# Antibody design review: emfourin

The target is the protealysin inhibitor emfourin, from Janibacter.

Target sequence: MGVTPAGEGGAPDPAREQPEPVDGAADAALRLTRTGGVAGLTRTRELTLGELPEPDARAFRSLIEGPQLPRLADEAPPRPDAFCYGLSCERPELDVQVPEAALPQATRRLFERTLRREG

Starting antibody Fv: VH: QVQLQQSGPGLVKPSQTLSLTCGISGDSITNSDSLWNWLRQSPSRGLEWLGRTNYYDRWQNDYAVSMKSRITINPDTSRNQFSLQLNSVTPEDTAVYYCARYDEWSPDTSTGAFDVWGRGTLVTVSS VL: QSVLTQPPSASGTPGQRVTISCSGSSSNIGAYSVNWYQQVPGKPPKLLIYYSDERASGVSDRFSGSKSGTSASLAISGLQSEDEADYYCEALDSNLSGWVFGGGTKLTVL

Predicted structure:
């Protein structure tokens, strides 16, 4: 659910456009994992943002560039037999593990549908 | 469609062994995301989880603390089924027994629930 | 006594909304998600709600679940006669290293 604020302040200038994203995040390798559960099985998907539908790619970009996941990882204890989600990438550098109970519902659902998608 | 088919005797004498079998269709007993469980239900105790078997690199078993001394659950991969043996039964073991799948990787329940149940077997323990 | 506490009965008339509570502790509902099952007499339990608030496939949107602290709640809106059944909550329990169930609530539709 990305919100893209429009430029404000008068009539649009055709020569003045928002820059296209020109960074490595669209091409960055991400590694998403789900560990734990009662069976202890690890599920892993390696992907790039370009493989995802645009709303999902925007959500992941926000997560890898923002502070939310590291904060949740620091504040939430692991629990036996519960799932834990890992997200890592090299640029920006991120390597976090977040227990399922600490994730907002939308983020957990994003991770679950991403893990199920064949890349 | 995953289905569970239970079989076994409905009458057992005290001090004997209760023995039931659950056949699986539409899934494999070695599916690492599926845990294969026995539960029971009686008016006095309600629903109780008894134990499970599952395969991940090796067979794993786990049993309710109250049942550990008397219970065995065995998989049979060649028949795609699993069994319950409960030793030294008393009339307090009279209940409807269910087998059930607890699934952690399914299209419907990705985070774990007892999503498929057998029809139940009433087992009466009576002299 | 069941580890999770439910009222033994609940009732309502067609069209009403009813709620069924499930009370636990920090070792179960406080730590883990809650599932709900419907059981019609003579049938096995049927999964209604998993992960505290997700409906199982094919379950009417009249059913909803929630969890706060060590308690969970099942709500049924637009009550219908076919909702008459027993309802059970369930969660993992870290002290017992297994699953625990509520004692069940018999719902009567008047």
């Amino acid at each position: 659910m990305g919100v893209t604020p429009a430029g404000e302040g008068g009539a649009p200038d055709p020569a003045r456009e928002q820059p296209e994203p020109v960074d490595g995040a669209a091409d960055a390798a991400l590694r998403l994992t789900r560990t734990g559960g009662v069976a202890g099985l690890t599920r892993t998907r390696e992907l790039t943002l370009g493989e995802l539908p645009e709303p999902d790619a925007r959500a992941f970009r926000s997560l890898i560039e923002g502070p939310q996941l590291p904060r949740l990882a620091d504040e939430a204890p692991p629990r036996p037999d519960a799932f834990c989600y890992g997200l890592s990438c090299e640029r920006p550098e991120l390597d976090v593990q977040v227990p399922e109970a600490a994730l907002p519902q939308a983020t957990r659902r994003l991770f679950e549908r991403t893990l199920r998608r064949e890349g | 469609q995953v289905q569970l088919q239970q079989s076994g005797p409905g009458l057992v004498k005290p001090s004997q062994t209760l023995s039931l079998t659950c056949g699986i269709s539409g899934d494999s007993i070695t599916n690492s995301d599926s845990l294969w469980n026995w539960l029971r239900q009686s008016p006095s105790r309600g629903l109780e989880w008894l134990g499970r078997t599952n395969y991940y690199d090796r067979w794993q078993n786990d049993y309710a603390v109250s049942m550990k001394s008397r219970i065995t659950i065995n998989p049979d991969t060649s028949r795609n089924q699993f069994s319950l043996q409960l030793n030294s039964v008393t009339p307090e073991d009279t209940a409807v027994y269910y087998c059930a799948r607890y699934d952690e990787w399914s299209p419907d329940t990705s985070t774990g629930a007892f999503d498929v149940w057998g029809r139940g077997t009433l087992v009466t323990v009576s002299s | 006594q069941s580890v999770l506490t439910q009222p033994p009965s609940a009732s309502g008339t067609p069209g009403q909304r009813v709620t069924i509570s499930c009370s636990g502790s920090s070792s179960n509902i406080g730590a883990y998600s809650v599932n709900w099952y419907q059981q019609v007499p003579g049938k096995p339990p049927k999964l209604l709600i998993y992960y505290s608030d997700e409906r199982a496939s094919g379950v009417s949107d009249r059913f909803s679940g929630s969890k706060s602290g060590t308690s969970a709640s099942l709500a049924i809106s637009g009550l219908q006669s076919e909702d008459e059944a027993d309802y059970y909550c369930e969660a993992l329990d870290s002290n017992l290293s297994g699953w625990v169930f509520g004692g069940g609530t018999k719902l009567t539709v008047l």

All structures and binding effects described here are computed predictions, not measurements.

## The H3 loop and the helix at R108

The first mutant changes S to P at position H:110 (H: and L: mark the antibody's heavy and light chains, each numbered sequentially; unprefixed residues are the target's). The serine hydrogen-bonds to E112, rests against it, and reaches R34 through its backbone. Predicted binding is stronger than for the starting design, and this becomes the template, the best design so far. Proline keeps the R34 bond and trades E112 for packing and a backbone bond with R116. A little more nonpolar surface probably suits the arginine's long stem.

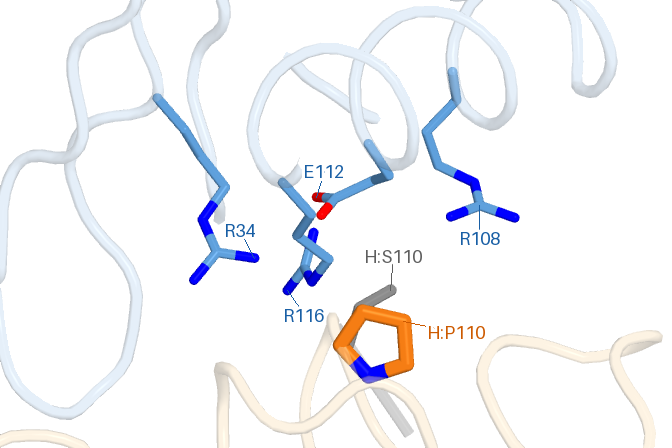
S to P at H:110 near R34, R108, E112 and R116, with the old side chain gray, the new one orange and target residues blue. Dashes in these pictures mark polar contacts in a single prediction; the discussion ignores those that don't recur across predictions.

The next mutant combines Q to R at H:60, A to G at L:31 and E to D at L:54. The glutamine has no lasting target contact, the alanine leans on R79, and the glutamate forms salt bridges with R108 and R109. It scores above the template in the prediction, and all three edits carry forward. H:R60 stays clear of the target, L:G31 only grazes R79, and L:D54 keeps both bridges, while L:Y51 gains a bond to the E100 backbone. The shorter acid may seat the L2 loop better, but no edit can be credited alone.

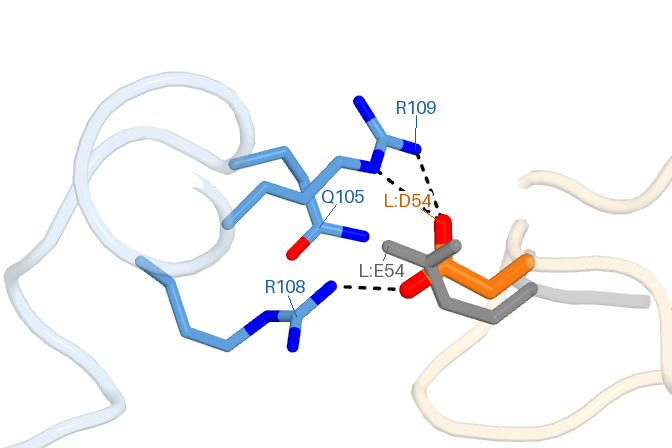
E to D at L:54, with Q105, R108 and R109.

A single edit follows, T to D at H:111, where threonine lies against F83 and E112. The predicted effect is negative, so the threonine stays. Aspartate forms salt bridges with R108 and R116 but sits close to E112, and the H:P110–R116 and L:Y51–E100 bonds disappear. Charge repulsion and lost packing probably outweigh the new bridges.

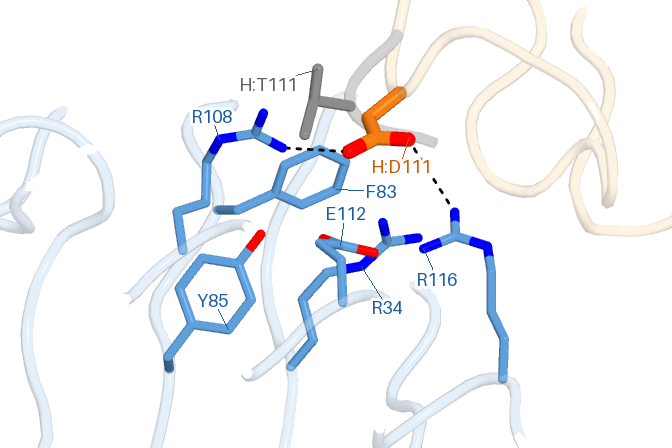
T to D at H:111, with R34, F83, Y85, R108, E112 and R116.

## The light chain at E100 and the heavy chain at L41

This mutant changes S to P at H:32, Y to L at H:56 and Y to T at L:51. The serine touches L41, and H:Y56 covers G40 and L41. L:Y51 lies against E100, Q105 and R108 and bonds to the E100 backbone. The mutant comes out ahead in the prediction and becomes the template. Both heavy-chain replacements keep their packing, and L:T51 still touches E100 and R108. L:S33 now bonds to E100, and L:D53 adds a backbone bond to Q105 and a bridge to R108, though H:P110 loses its R116 bond. The smaller threonine may let its neighbors approach, but the heavy-chain edits could also contribute.

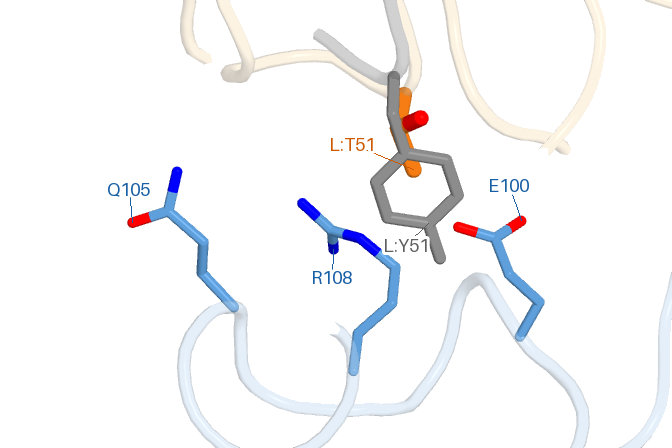
Y to T at L:51, with E100, Q105 and R108.

Next come P to R at H:107, Y to T at L:32 and T to F at L:51. The proline only brushes R116, the tyrosine rests on R79 and A82 and bonds to the P80 backbone, and the threonine touches E100 and R108. Predicted binding is much weaker, and the template stands. H:R107 bridges to E118 and L:F51 reaches F83, R108 and E112, but L:T32 gives up the tyrosine's hold. H:E104 also stops packing on V38. Losing these anchors plausibly costs more than the additions return.

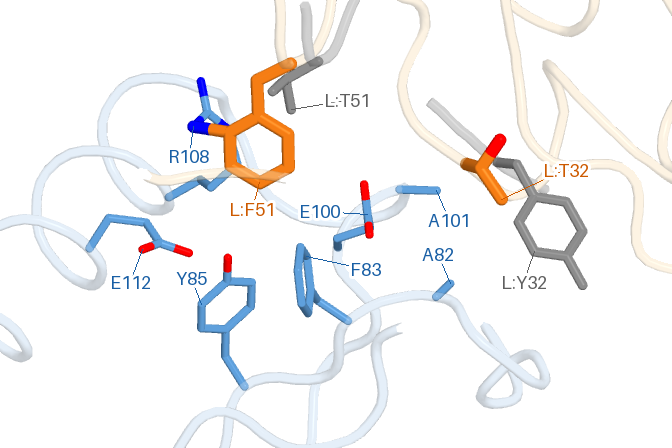
T to F at L:51 and Y to T at L:32, with A82, F83, Y85, E100, A101, R108 and E112.

Another mutant changes L to I at H:35, G to Y at L:31 and T to R at L:51. The leucine sits on V38 and A39, the glycine skims R79 and A101, and the threonine meets E100 and R108. It scores below the template in the prediction and is dropped. Isoleucine keeps the packing, and L:Y31 bonds to the P77 and R79 backbones. L:R51 bridges to E100 and E112 but approaches R34 and R108, while H:P110 loses both R34 and E112. A long cation may fit poorly among these mixed charges.

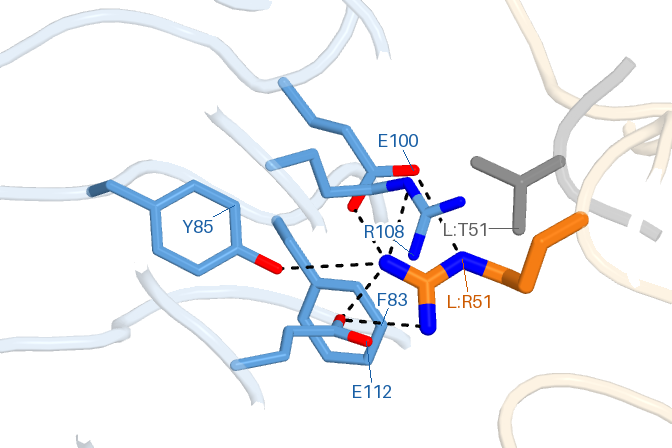
T to R at L:51, with F83, Y85, E100, R108 and E112.

## The V38 loop and neighboring H3 contacts

Here the edits are L to M at H:35, L to D at H:56 and L to F at L:92. These leucines respectively touch V38 and A39, G40 and L41, and V38 and D81. The mutant falls far behind in the prediction, leaving the template unchanged. L:F92 keeps its partners, but H:M35 loses A39 and H:D56 makes only glancing contact with A39 and L41. Placing a charge against this nonpolar loop is a likely cost, though it is not tested alone.

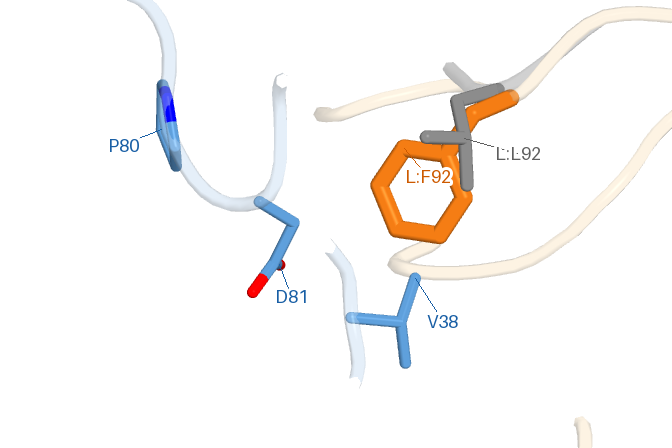
L to F at L:92, with V38, P80 and D81.

The following mutant changes only P to T at H:110. In the current template, proline rests on E112 and bonds to R34 through its backbone. Predicted binding is essentially unchanged, and proline is retained. Threonine preserves both contacts and also touches R116. This suggests that a compact side chain with some nonpolar surface matters more than the proline ring itself.

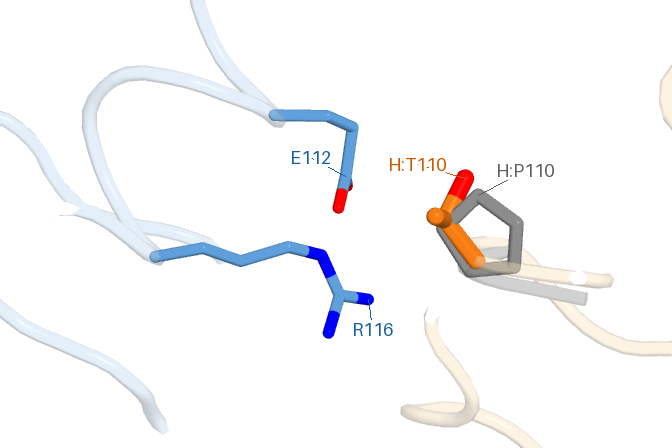
P to T at H:110, with E112 and R116.

Then comes L to F at H:35, replacing the leucine over V38 and A39. The predicted effect is negative, and the edit is discarded. Phenylalanine touches the same residues, but its neighbors lose contact: H:P32 with L41, H:R52 with V38 and H:L56 with G40. The larger ring probably props the surrounding loops away from the target.

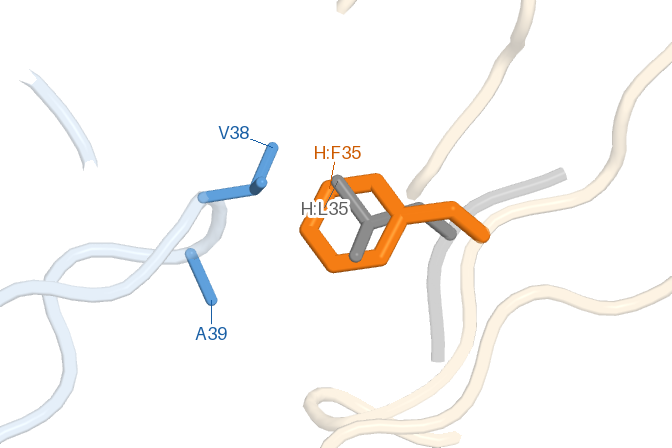
L to F at H:35, with V38 and A39.

## The charged contacts at R43, R108 and R109

This mutant combines S to H at L:33, D to E at L:53 and D to L at L:54. The serine bonds to E100. Both aspartates bond to Q105 and bridge to R108, and L:D54 also bridges to R109. Predicted binding is weaker, so none of the edits is kept. Histidine preserves the E100 bond, but L:E53 merely rests on Q105 and L:L54 hardly reaches the helix. The lost salt bridges are the likeliest cause; at L:53, keeping the charge does not keep the bridge.

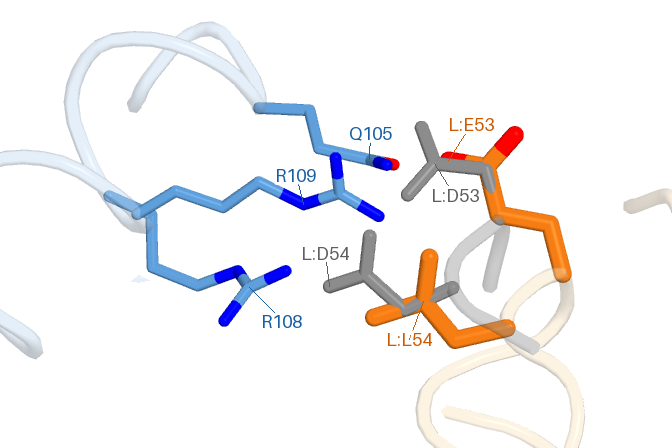
D to E at L:53 and D to L at L:54, with Q105, R108 and R109.

The next edits are D to L at H:33, P to F at H:107 and D to G at L:54. H:D33 pairs with R43, the proline grazes R116, and L:D54 engages Q105, R108 and R109. The mutant scores far below the template in the prediction and is set aside. H:L33 turns to L41, H:F107 makes a backbone bond to R116, and L:G54 scarcely meets R109. Although L:D53 picks up R109, removing acids from both sides of this arginine-rich surface probably costs too much.

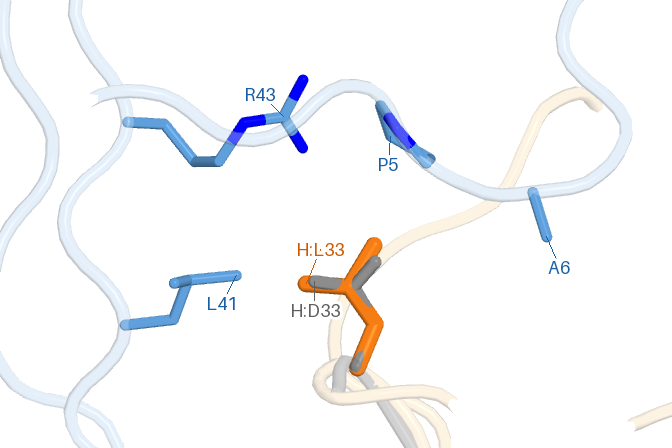
D to L at H:33, with P5, A6, L41 and R43 and the old binder overlaid on the new pose.

## H3 and L2 across the center of the site

A further mutant changes P to R at H:110, Y to V at L:32 and T to R at L:51. The proline contacts R34 and E112, the tyrosine holds R79, P80 and A82, and the threonine touches E100 and R108. The predicted effect is strongly negative, and the template is kept. H:R110 only brushes R116, L:V32 loses R79 and P80, and L:R51 bridges to E112 while lying near R108. Added positive charge and the missing aromatic ring may both contribute.

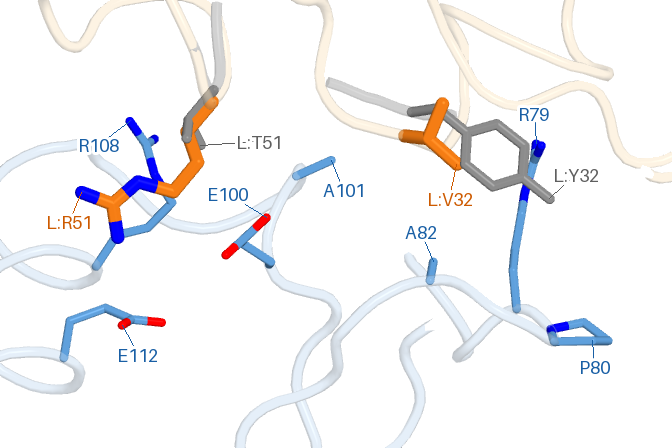
T to R at L:51 and Y to V at L:32, with R79, P80, A82, E100, A101, R108 and E112.

Next are L to I at H:35, E to F at H:104 and T to Y at L:51. The leucine covers V38 and A39, and the threonine meets E100 and R108. The glutamate lies against G37, V38 and F83, bonding to the V38 and A39 backbones and, through its own backbone, to R34. This mutant comes out far behind in the prediction and is not adopted. Isoleucine keeps its contacts. H:F104 packs against A39 and F83 but cannot replace the carboxylate's hydrogen bonds, a probable penalty. L:Y51 bonds to E100, while the L:S33–E100 bond and L:D53–R108 bridge vanish.

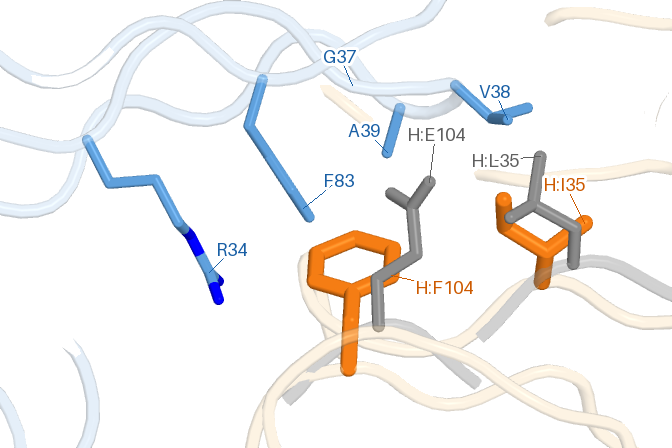
E to F at H:104 and L to I at H:35, with R34, G37, V38, A39 and F83.

Another mutant restores starting residues: L to Y at H:56, T to Y at L:51 and D to E at L:54. The leucine covers G40 and L41, the threonine touches E100 and R108, and the aspartate engages Q105, R108 and R109. Predicted binding is weaker, and the template holds. H:Y56 keeps its packing and L:Y51 bonds to E100. L:E54 retains its bridges but loses Q105, and L:D53 loses its backbone bond there. The smaller residues, as a group, appear to fit better.

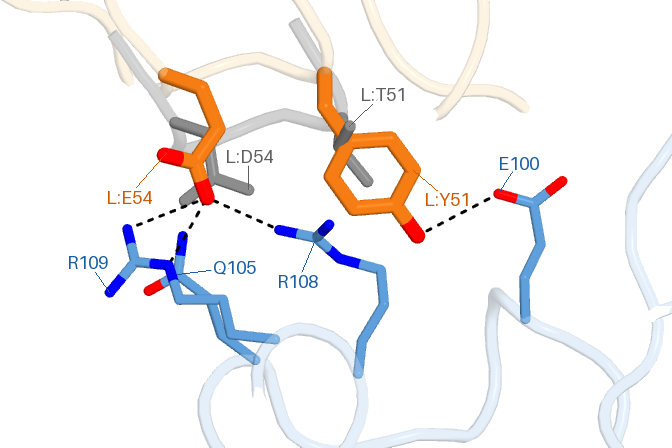
D to E at L:54 and T to Y at L:51, with E100, Q105, R108 and R109.

## The complete interface

The best design is the fourth mutant, carrying H:P32, H:L56, H:R60, H:P110, L:G31, L:T51 and L:D54. Its predicted binding is much stronger than that of the starting design, and its interface is modelled with confidence.

Final antibody Fv: VH: QVQLQQSGPGLVKPSQTLSLTCGISGDSITNPDSLWNWLRQSPSRGLEWLGRTNYLDRWRNDYAVSMKSRITINPDTSRNQFSLQLNSVTPEDTAVYYCARYDEWSPDTPTGAFDVWGRGTLVTVSS VL: QSVLTQPPSASGTPGQRVTISCSGSSSNIGGYSVNWYQQVPGKPPKLLIYTSDDRASGVSDRFSGSKSGTSASLAISGLQSEDEADYYCEALDSNLSGWVFGGGTKLTVL

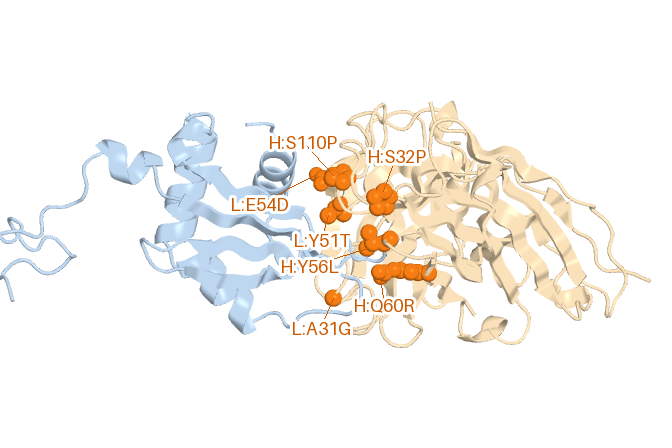
The final complex, with the target pale blue, the binder pale orange and side chains that differ from the start as orange spheres.

Around V38 to L41, the predictions favor close, mostly nonpolar packing from H:P32, H:L35, H:L56, L:L92 and L:W99, with H:E104 bonding to the loop's backbone. H:W105 lies across R34, R43, L115 and R116, though it is never varied. Beside E112, they favor proline or threonine at H:110 and threonine over aspartate at H:111.

They also favor an acid at H:33 for R43, short acids at L:53 and L:54 for Q105, R108 and R109, tyrosine at L:32 for R79 to A82, and a small residue at L:51. These preferences rest on combined edits and are less certain.

The clearest edits to avoid, each predicted to weaken binding on its own, are phenylalanine at H:35 and aspartate at H:111. Combined mutants also argue against an acid at H:56, arginine at H:110 or L:51, and new contacts made at the expense of existing anchors.